Side-chain swaps in a minibinder against glycine reductase

The target is glycine reductase from Bacillota, and the chain used here may be a single domain of the protein. The site combines a helical face, bearing acidic and hydrophobic side chains, with neighbouring loops. An 86-residue minibinder lies across it using its first two helices.

Target sequence: MLLITNNEYFKDAIKRTDIKVEYIDIDYIGILKKARDLIHQNYRLVTHPLYGSVKPNETVFRSVILEKGDKFDTDSLMMIEECINTATKFMNISKPKRWPAEILDDFRVVDFDIISQTLDRILI

Starting binder sequence: GKEEQEEMRQLLKALLVWRVRNIRRAVESGKPYSLSTLQTWYDFVKALERILVLIVSLEPSEFVEATIRELRELAGMLREAVKADQ

Structure prediction before any mutation:
Amino acid sequence: MLLITNNEYFKDAIKRTDIKVEYIDIDYIGILKKARDLIHQNYRLVTHPLYGSVKPNETVFRSVILEKGDKFDTDSLMMIEECINTATKFMNISKPKRWPAEILDDFRVVDFDIISQTLDRILI
Amino acid sequence: GKEEQEEMRQLLKALLVWRVRNIRRAVESGKPYSLSTLQTWYDFVKALERILVLIVSLEPSEFVEATIRELRELAGMLREAVKADQ
């Protein structure tokens, strides 16, 4: 199980041996495109790529859970392409807001909690 | 479009409301939870409240206002649960 994220809270806060956490200092769309690259390496989406996030043009944080497989997963590719298209449309309508540092941190807390809860349910 | 934006907003709201309701159900169950667990839930509830207070100040929404009120109630319940454990 692989978690890719731009949320710094995952760097030190998850001490699980059953998931690999990859922190990447890149924007929201960049995380989605990274997930697409992994799907071409036979990873499949475990959760919807927009799962557990506030709307794409409000939060800057994105976390995606994937699992290595033995073959190419066409359903995951279709899903990630739709998510990239959707997120791009939202950002073209309204640029992400420049939030105060305290509010950015609150977005990190919310993203971290939702994804950690999802991991606990998957990896019981 | 505008309809796609609203549909995505509703999906995200449903996920957040579901998390809030799960925490409330756990607190109301009367089961003993660790102080660390209760604090984690409190931090999430307060973080979400602060985000929604700012969002509603920029774009008024009755749904967001109702959610803020629910979060404040749940924060109070969590605070009382911490006190009862001590």
């Amino acid at each position: 199980m692989l978690l890719i994220t731009n949320n710094e809270y995952f760097k030190d806060a998850i001490k699980r041996t059953d998931i690999k956490v990859e922190y990447i200092d890149i924007d929201y769309i960049g995380i989605l495109k990274k997930a697409r690259d992994l799907i071409h390496q036979n990873y499949r989406l475990v959760t919807h790529p927009l799962y557990g996030s506030v709307k794409p043009n409000e939060t800057v944080f994105r976390s995606v859970i994937l699992e290595k497989g033995d073959k190419f997963d066409t359903d995951s590719l279709m899903m990630i392409e739709e998510c990239i298209n959707t997120a791009t449309k939202f950002m073209n309508i309204s640029k992400p807001k420049r939030w105060p540092a305290e509010i950015l941190d609150d977005f990190r807390v919310v993203d971290f909690d939702i994804i950690s809860q999802t991991l606990d349910r998957i990896l019981i | 479009g505008k309809e796609e934006q609203e549909e995505m907003r509703q999906l995200l709201k449903a996920l957040l409301v579901w998390r809030v309701r799960n925490i409330r159900r756990a607190v109301e169950s009367g089961k003993p939870y660790s102080l660390s667990t209760l604090q984690t839930w409190y931090d999430f509830v307060k973080a979400l409240e602060r985000i929604l207070v700012l969002i509603v100040s920029l774009e008024p929404s009755e749904f967001v206002e109702a959610t803020i009120r629910e979060l404040r109630e749940l924060a109070g319940m969590l605070r009382e649960a911490v006190k009862a454990d001590q």

All structures and binding effects described here are computed predictions, not measurements. Each candidate is built on the running best, initially the starting binder, and its swaps are carried forward only if it ranks higher.

The first candidate is W18D/R19H, in helix 1. Binder Trp18 rests on target Arg121, while binder Arg19 forms a salt bridge with target Asp113, touches Ile114 and hydrogen-bonds to Gln117. The predicted interaction loses strength against the running best. No reliable bound structure emerges. Shortening both side chains plausibly costs their contacts, but the two effects cannot be separated.

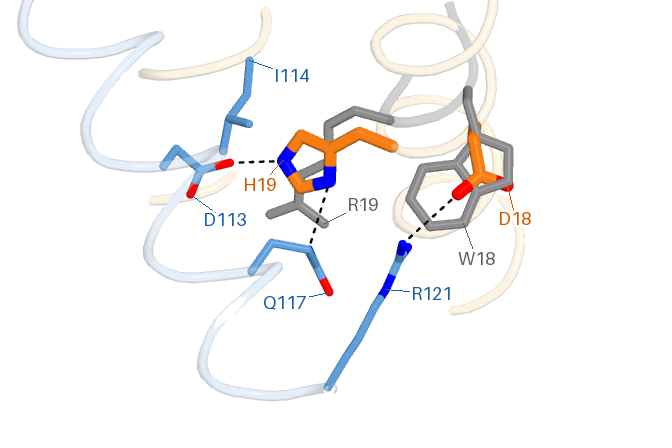
W18D/R19H near target Asp113, Gln117 and Arg121, with old side chains in gray, new ones in orange and target residues in blue. The close-ups each come from a single predicted structure, whose polar contacts are dashed; the text goes by what most predictions agree on, which may be fewer bonds.

Q5D changes a glutamine early in helix 1 that lies against target Phe90. The computed verdict is an improved binder, and the swap is carried forward. Aspartate touches the same ring, so the contacts do not explain the gain. Its negative charge may suit the nearby target Lys55 and Lys89, or the amino-terminal end of its own helix.

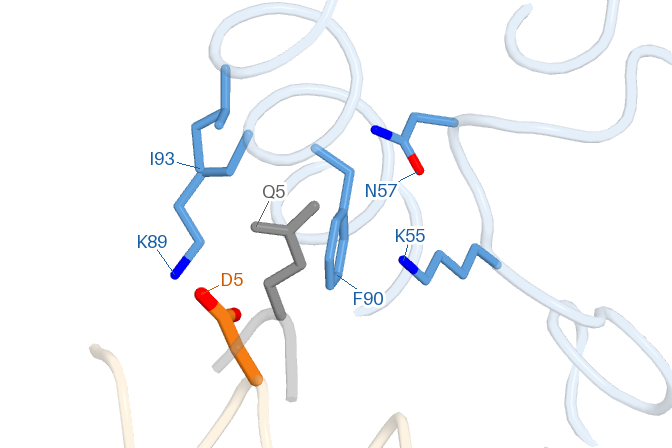
Q5D beside target Lys55, Lys89 and Phe90.

L12F replaces a helix 1 leucine that contacts target Leu50. The swap leaves the modelled stability of the complex about unchanged and is not kept. Phenylalanine lies against target Ser53 and Val54 instead, apparently trading one loop contact for another of similar value.

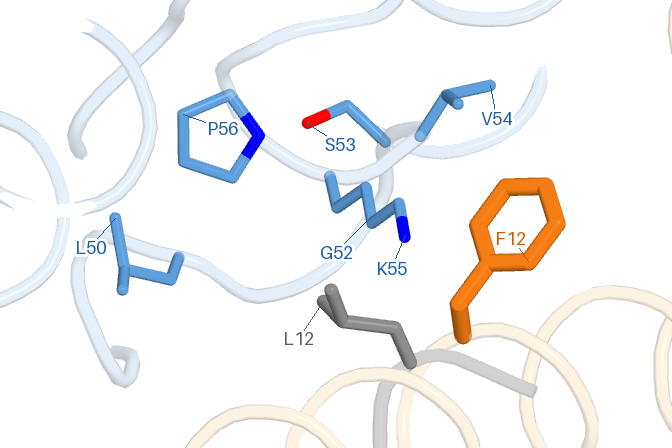
L12F along the target loop, including Leu50, Ser53 and Val54.

L12M/L15P alters two helix 1 leucines, of which Leu12 touches target Leu50 and Leu15 touches target Tyr51. This variant is expected to bind much more strongly than the running best, and both swaps are retained. Binder Met12 fits against target Leu50, Ser53 and Pro56, and its backbone hydrogen-bonds to those of target Gly52 and Ser53. Binder Pro15 meets target Tyr51 and Gly52, although binder Leu48 and Ile51 draw away from target Val110. Proline has no amide hydrogen, so it may free the preceding helical turn to pair with the loop. Neither swap is tested alone, however, and the credit belongs to the pair.

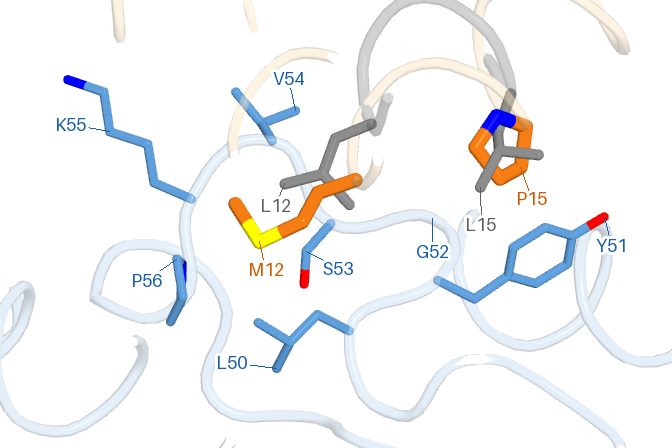
L12M/L15P with the target loop from Leu50 to Pro56.

F44I replaces a helix 2 ring that spans target Val110, Asp113 and Ile114. Against the target, the variant is predicted to perform worse than the running best. Isoleucine reaches only Asp113, and binder Met12 loses its backbone bond to target Ser53. The branched side chain probably gives up hydrophobic contact while offering the carboxylate no polar partner in return.

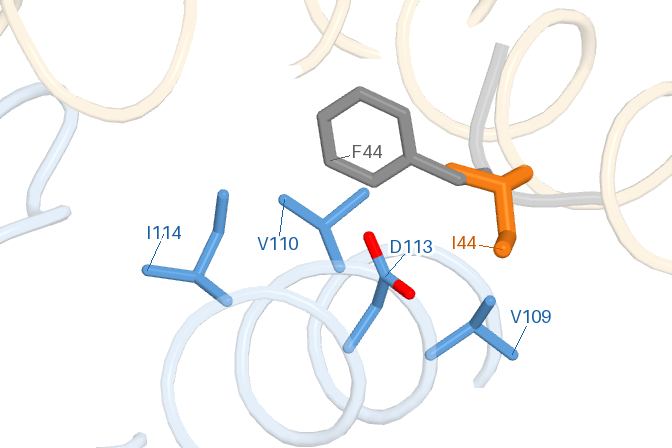
F44I opposite target Val110, Asp113 and Ile114.

In I51Y, the original helix 2 isoleucine sits against target Asp106 and Phe107. The computed interaction is far weaker than that of the running best. The binder cannot be placed with confidence, so the new contacts are unknown. A long, rigid phenol may simply be too large for this space.

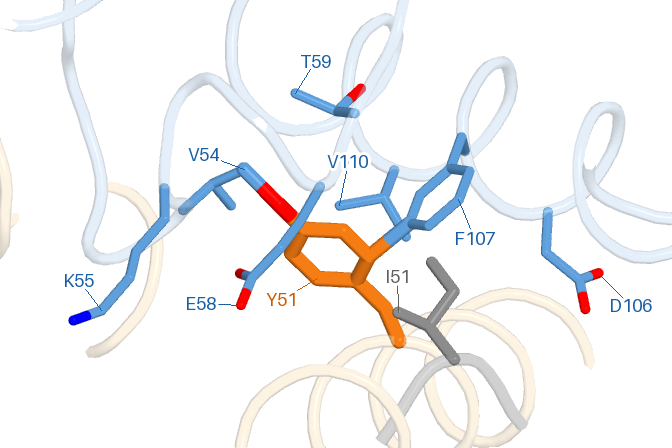
I51Y among target Val54, Glu58, Asp106, Phe107 and Val110.

P15N/A47K involves both helices. Binder Pro15 contacts target Tyr51 and Gly52, and binder Ala47 contacts target Asp106 and Val109. The prediction is a severely impaired binder. Both new residues keep those neighbours and add polar bonds, Asn15 to target Tyr51 and the Gly52 backbone, and Lys47 through a salt bridge to target Asp106. Binder Met12, however, loses its backbone bonds to the loop. That pairing may be worth more than the added bonds, though either swap could be responsible for the decline.

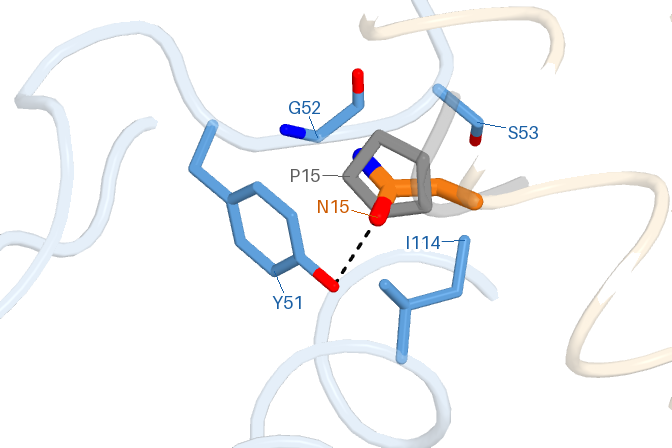
P15N next to target Tyr51, Gly52 and Ser53.

R50E reverses the charge of a helix 2 arginine that leans on target Asp106 and forms a salt bridge with it. The swap greatly destabilizes the predicted complex. No trustworthy arrangement is obtained, but replacing an ion pair with two repelling carboxylates is a likely contributor.

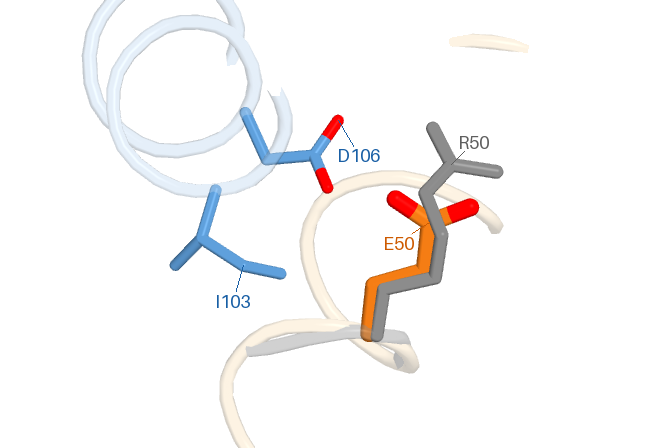
R50E laid onto the earlier design's pose, near target Ile103 and Asp106.

L16V shortens a helix 1 side chain lying between target Gly52 and Ile114. Binding is expected to be on par with the running best, which stays in place. Valine preserves both contacts, suggesting that a small aliphatic group suffices here.

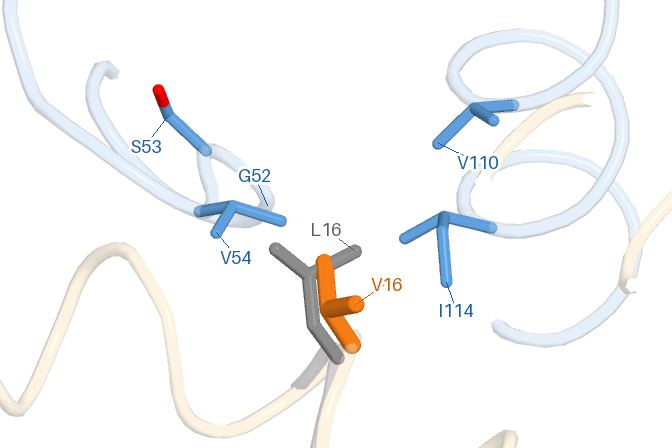
L16V with target Gly52 and Ile114.

L16F/F44Q changes the same leucine together with binder Phe44, which covers target Val110, Asp113 and Ile114. The computed verdict is strongly destabilizing for binding. Binder Phe16 now also touches target Ser53, Val54 and Val110, while binder Gln44 hydrogen-bonds to target Asp113 and leaves the hydrophobic residues. The new ring may crowd the loop, or glutamine may fit poorly, and the pair does not distinguish these possibilities.

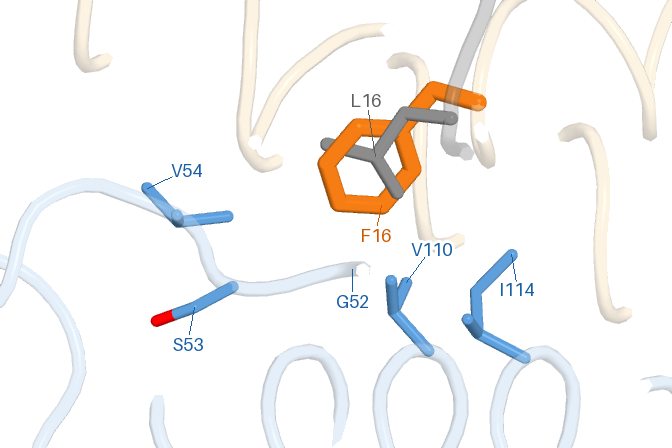
L16F amid target Gly52, Ser53, Val54, Val110 and Ile114.

L54A trims a helix 2 leucine that meets target Trp99 and Ile103. In the model, the variant performs on par with the running best and is set aside. Alanine still touches both residues, and binder Ile55 gains contact with target Trp99, so small adjustments may make up for the lost bulk.

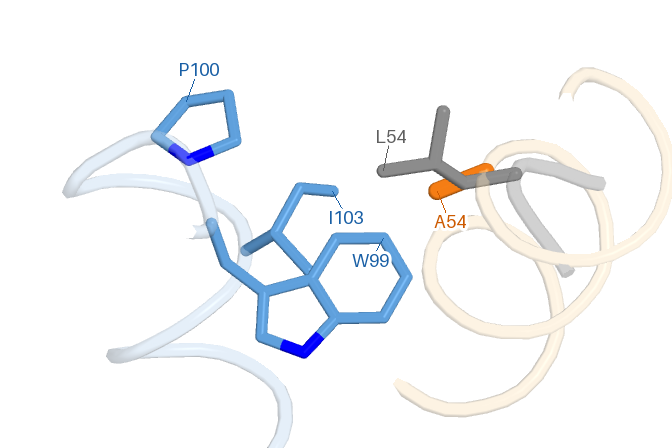
L54A beside target Trp99, Pro100 and Ile103.

L48V alters a helix 2 leucine that only grazes target Val110. The predicted interaction loses strength relative to the running best. Valine is equally marginal, so direct contact does not account for the result. Binder Met12 loses its backbone bond to target Ser53, hinting that a β-branched residue, less suited to a helix, shifts how the binder sits.

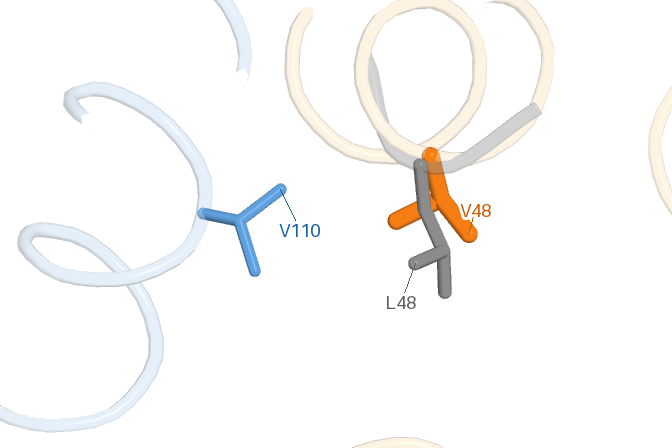
L48V across from target Val110.

L48Y puts an aromatic ring at that same lightly engaged position. The calculation returns an equivalent binder, and leucine stays. Tyrosine just brushes target Val54 and Val110, and presumably finds room without burying much additional surface.

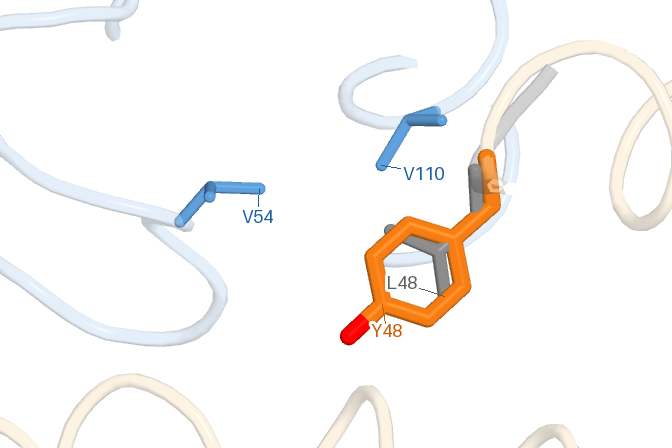
L48Y near target Val54 and Val110.

R50K keeps the positive charge of the binder arginine paired with target Asp106. The modelled outcome is a much less stable complex. Lysine forms salt bridges with target Glu102 and Asp106, so its own contacts do not explain the loss, although the backbone bond from binder Met12 to target Ser53 disappears. Together with R50E, this suggests that the reach and flat guanidinium group of arginine matter beyond charge alone.

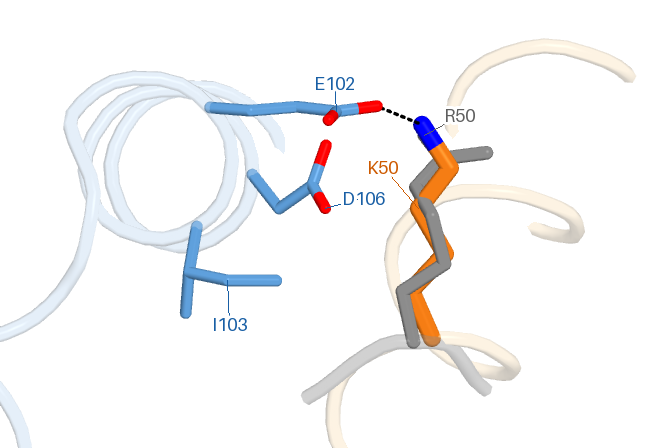
R50K with target Glu102, Ile103 and Asp106.

K13M replaces a helix 1 lysine that scarcely reaches target Ser53 and Val54. The variant is expected to show far stronger binding and becomes the running best. Methionine settles against target Val54, while binder Asp5 and Met8 gain contact with target Phe90 and binder Arg9 with target Lys55. A nonpolar chain probably suits the valine better, and removing a positive charge near a lysine-bearing loop may also help.

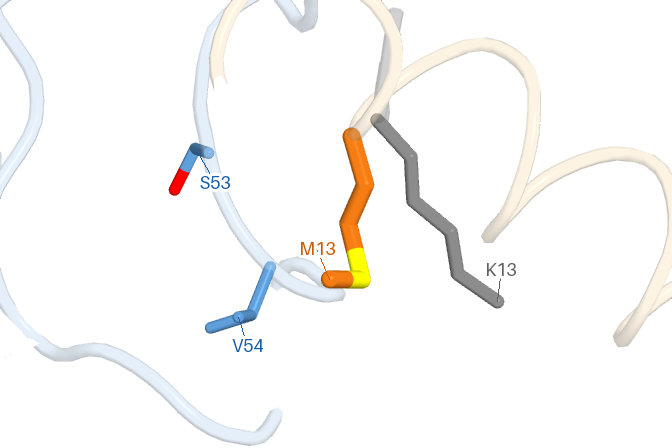
K13M beside target Ser53 and Val54.

D5E/M8L makes conservative swaps at two helix 1 positions that both touch target Phe90. The change is predicted to be neutral for binding and is not adopted. Both new residues stay on the ring, although binder Arg19 loses its hydrogen bond to target Gln117. Preserving an acid and a hydrophobic side chain here appears to be sufficient.

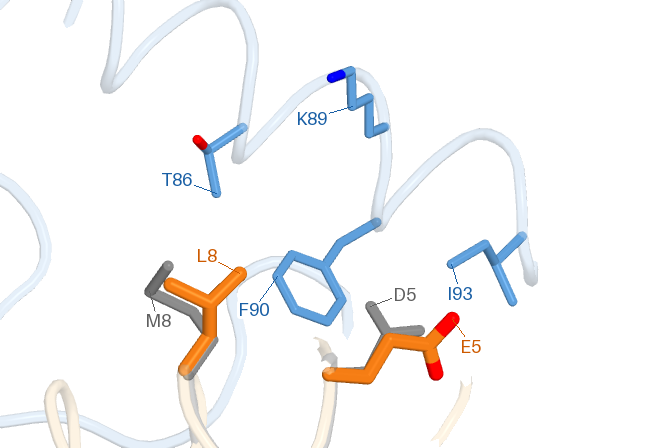
D5E/M8L facing target Thr86, Lys89, Phe90 and Ile93.

D5W/L16Y introduces two aromatic residues into helix 1, where Asp5 contacts target Phe90 and Leu16 contacts target Gly52, Ser53 and Ile114. The variant is computed to perform much worse than the running best. Binder Trp5 touches target Lys55 and Phe90, while binder Tyr16 adds contacts with target Val54 and Val110 and a hydrogen bond to the Gly52 backbone. Meanwhile, binder Arg9 and Met12 lose their packing against target Lys55 and Phe90, respectively. Crowding at position 16 would also fit L16F/F44Q, but loss of the acid at position 5 may contribute.

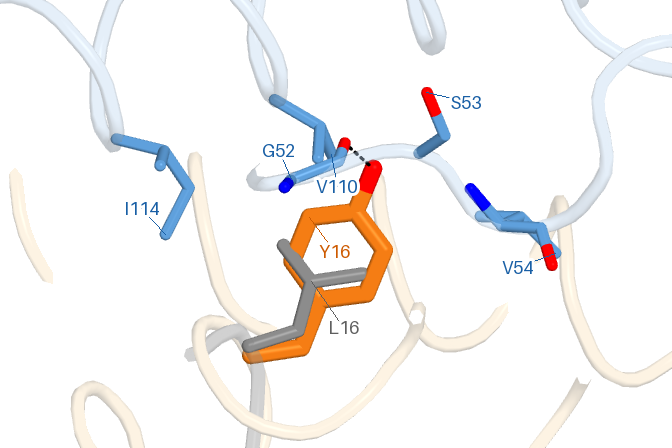
L16Y among target Gly52, Ser53, Val54, Val110 and Ile114.

F44N substitutes a small amide for the binder ring lying over target Val110, Asp113 and Ile114. The predicted interaction keeps roughly the strength of the running best, so phenylalanine remains. Asparagine touches only Asp113 but hydrogen-bonds to it, which may repay the lost packing in a way that isoleucine cannot.

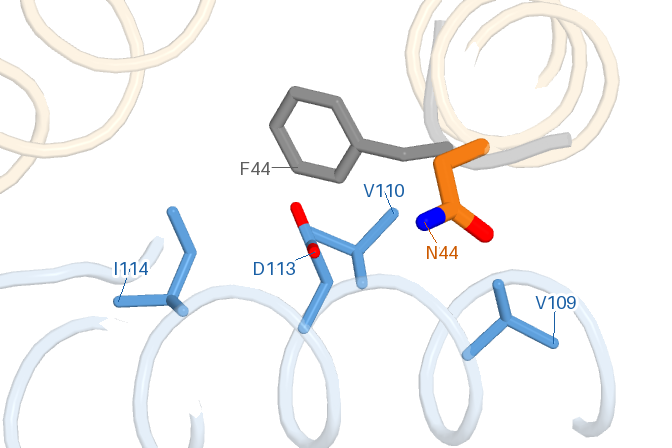
F44N opposite target Val110, Asp113 and Ile114.

I55L moves the branch point of a helix 2 side chain that contacts target Val54 and Glu58. The computed verdict is an equivalent binder, and the swap is not kept. Leucine holds both contacts and also reaches target Trp99, apparently to little effect.

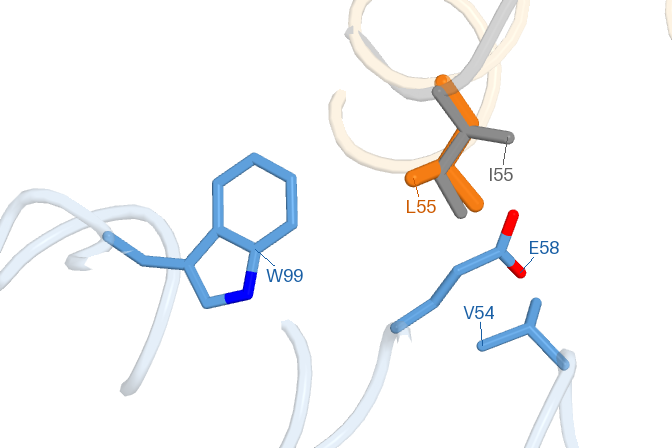
I55L near target Val54, Glu58 and Trp99.

The best design overall is Q5D/L12M/K13M/L15P. It is predicted to bind far better than the starting binder, and its interface is modelled with confidence.

Final binder sequence: GKEEDEEMRQLMMAPLVWRVRNIRRAVESGKPYSLSTLQTWYDFVKALERILVLIVSLEPSEFVEATIRELRELAGMLREAVKADQ

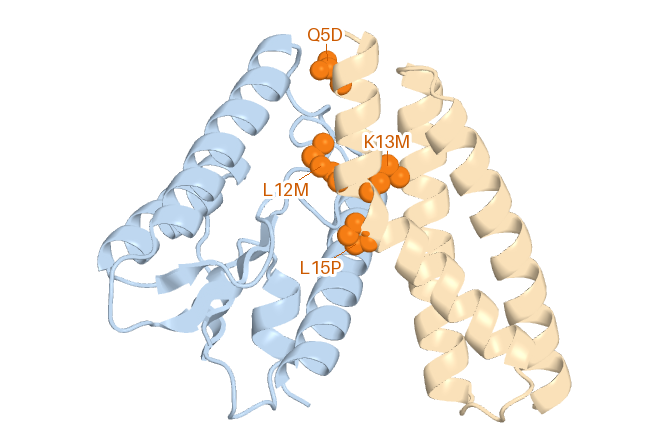
The final complex, with the target in pale blue, the binder in pale orange and side chains that differ from the start as orange spheres.

On helix 1, the predictions favor a close fit to the target loop from Leu50 to Pro56. Binder Met12 and Pro15 together accompany backbone pairing with target Gly52 and Ser53, and a nonpolar Met13 covers target Val54. Beside target Phe90, the preferred designs have an acid at binder position 5 and a hydrophobic residue at 8. Leucine or valine serves at 16. Binder Arg19 links to target Asp113 and Gln117, although its individual contribution is not isolated.

On helix 2, the predictions favor arginine at position 50 against target Asp106, and isoleucine at 51 against target Phe107 and Val110. Position 44 accepts either phenylalanine for packing or asparagine for a hydrogen bond, while 48 tolerates tyrosine, 54 alanine and 55 leucine. They disfavor lysine or glutamate at 50, tyrosine at 51, isoleucine at 44, valine at 48 and, on the evidence of paired swaps only, aromatic rings at 16. Extra salt bridges and side-chain hydrogen bonds bring no net predicted benefit in the candidates that lose backbone pairing with the target loop.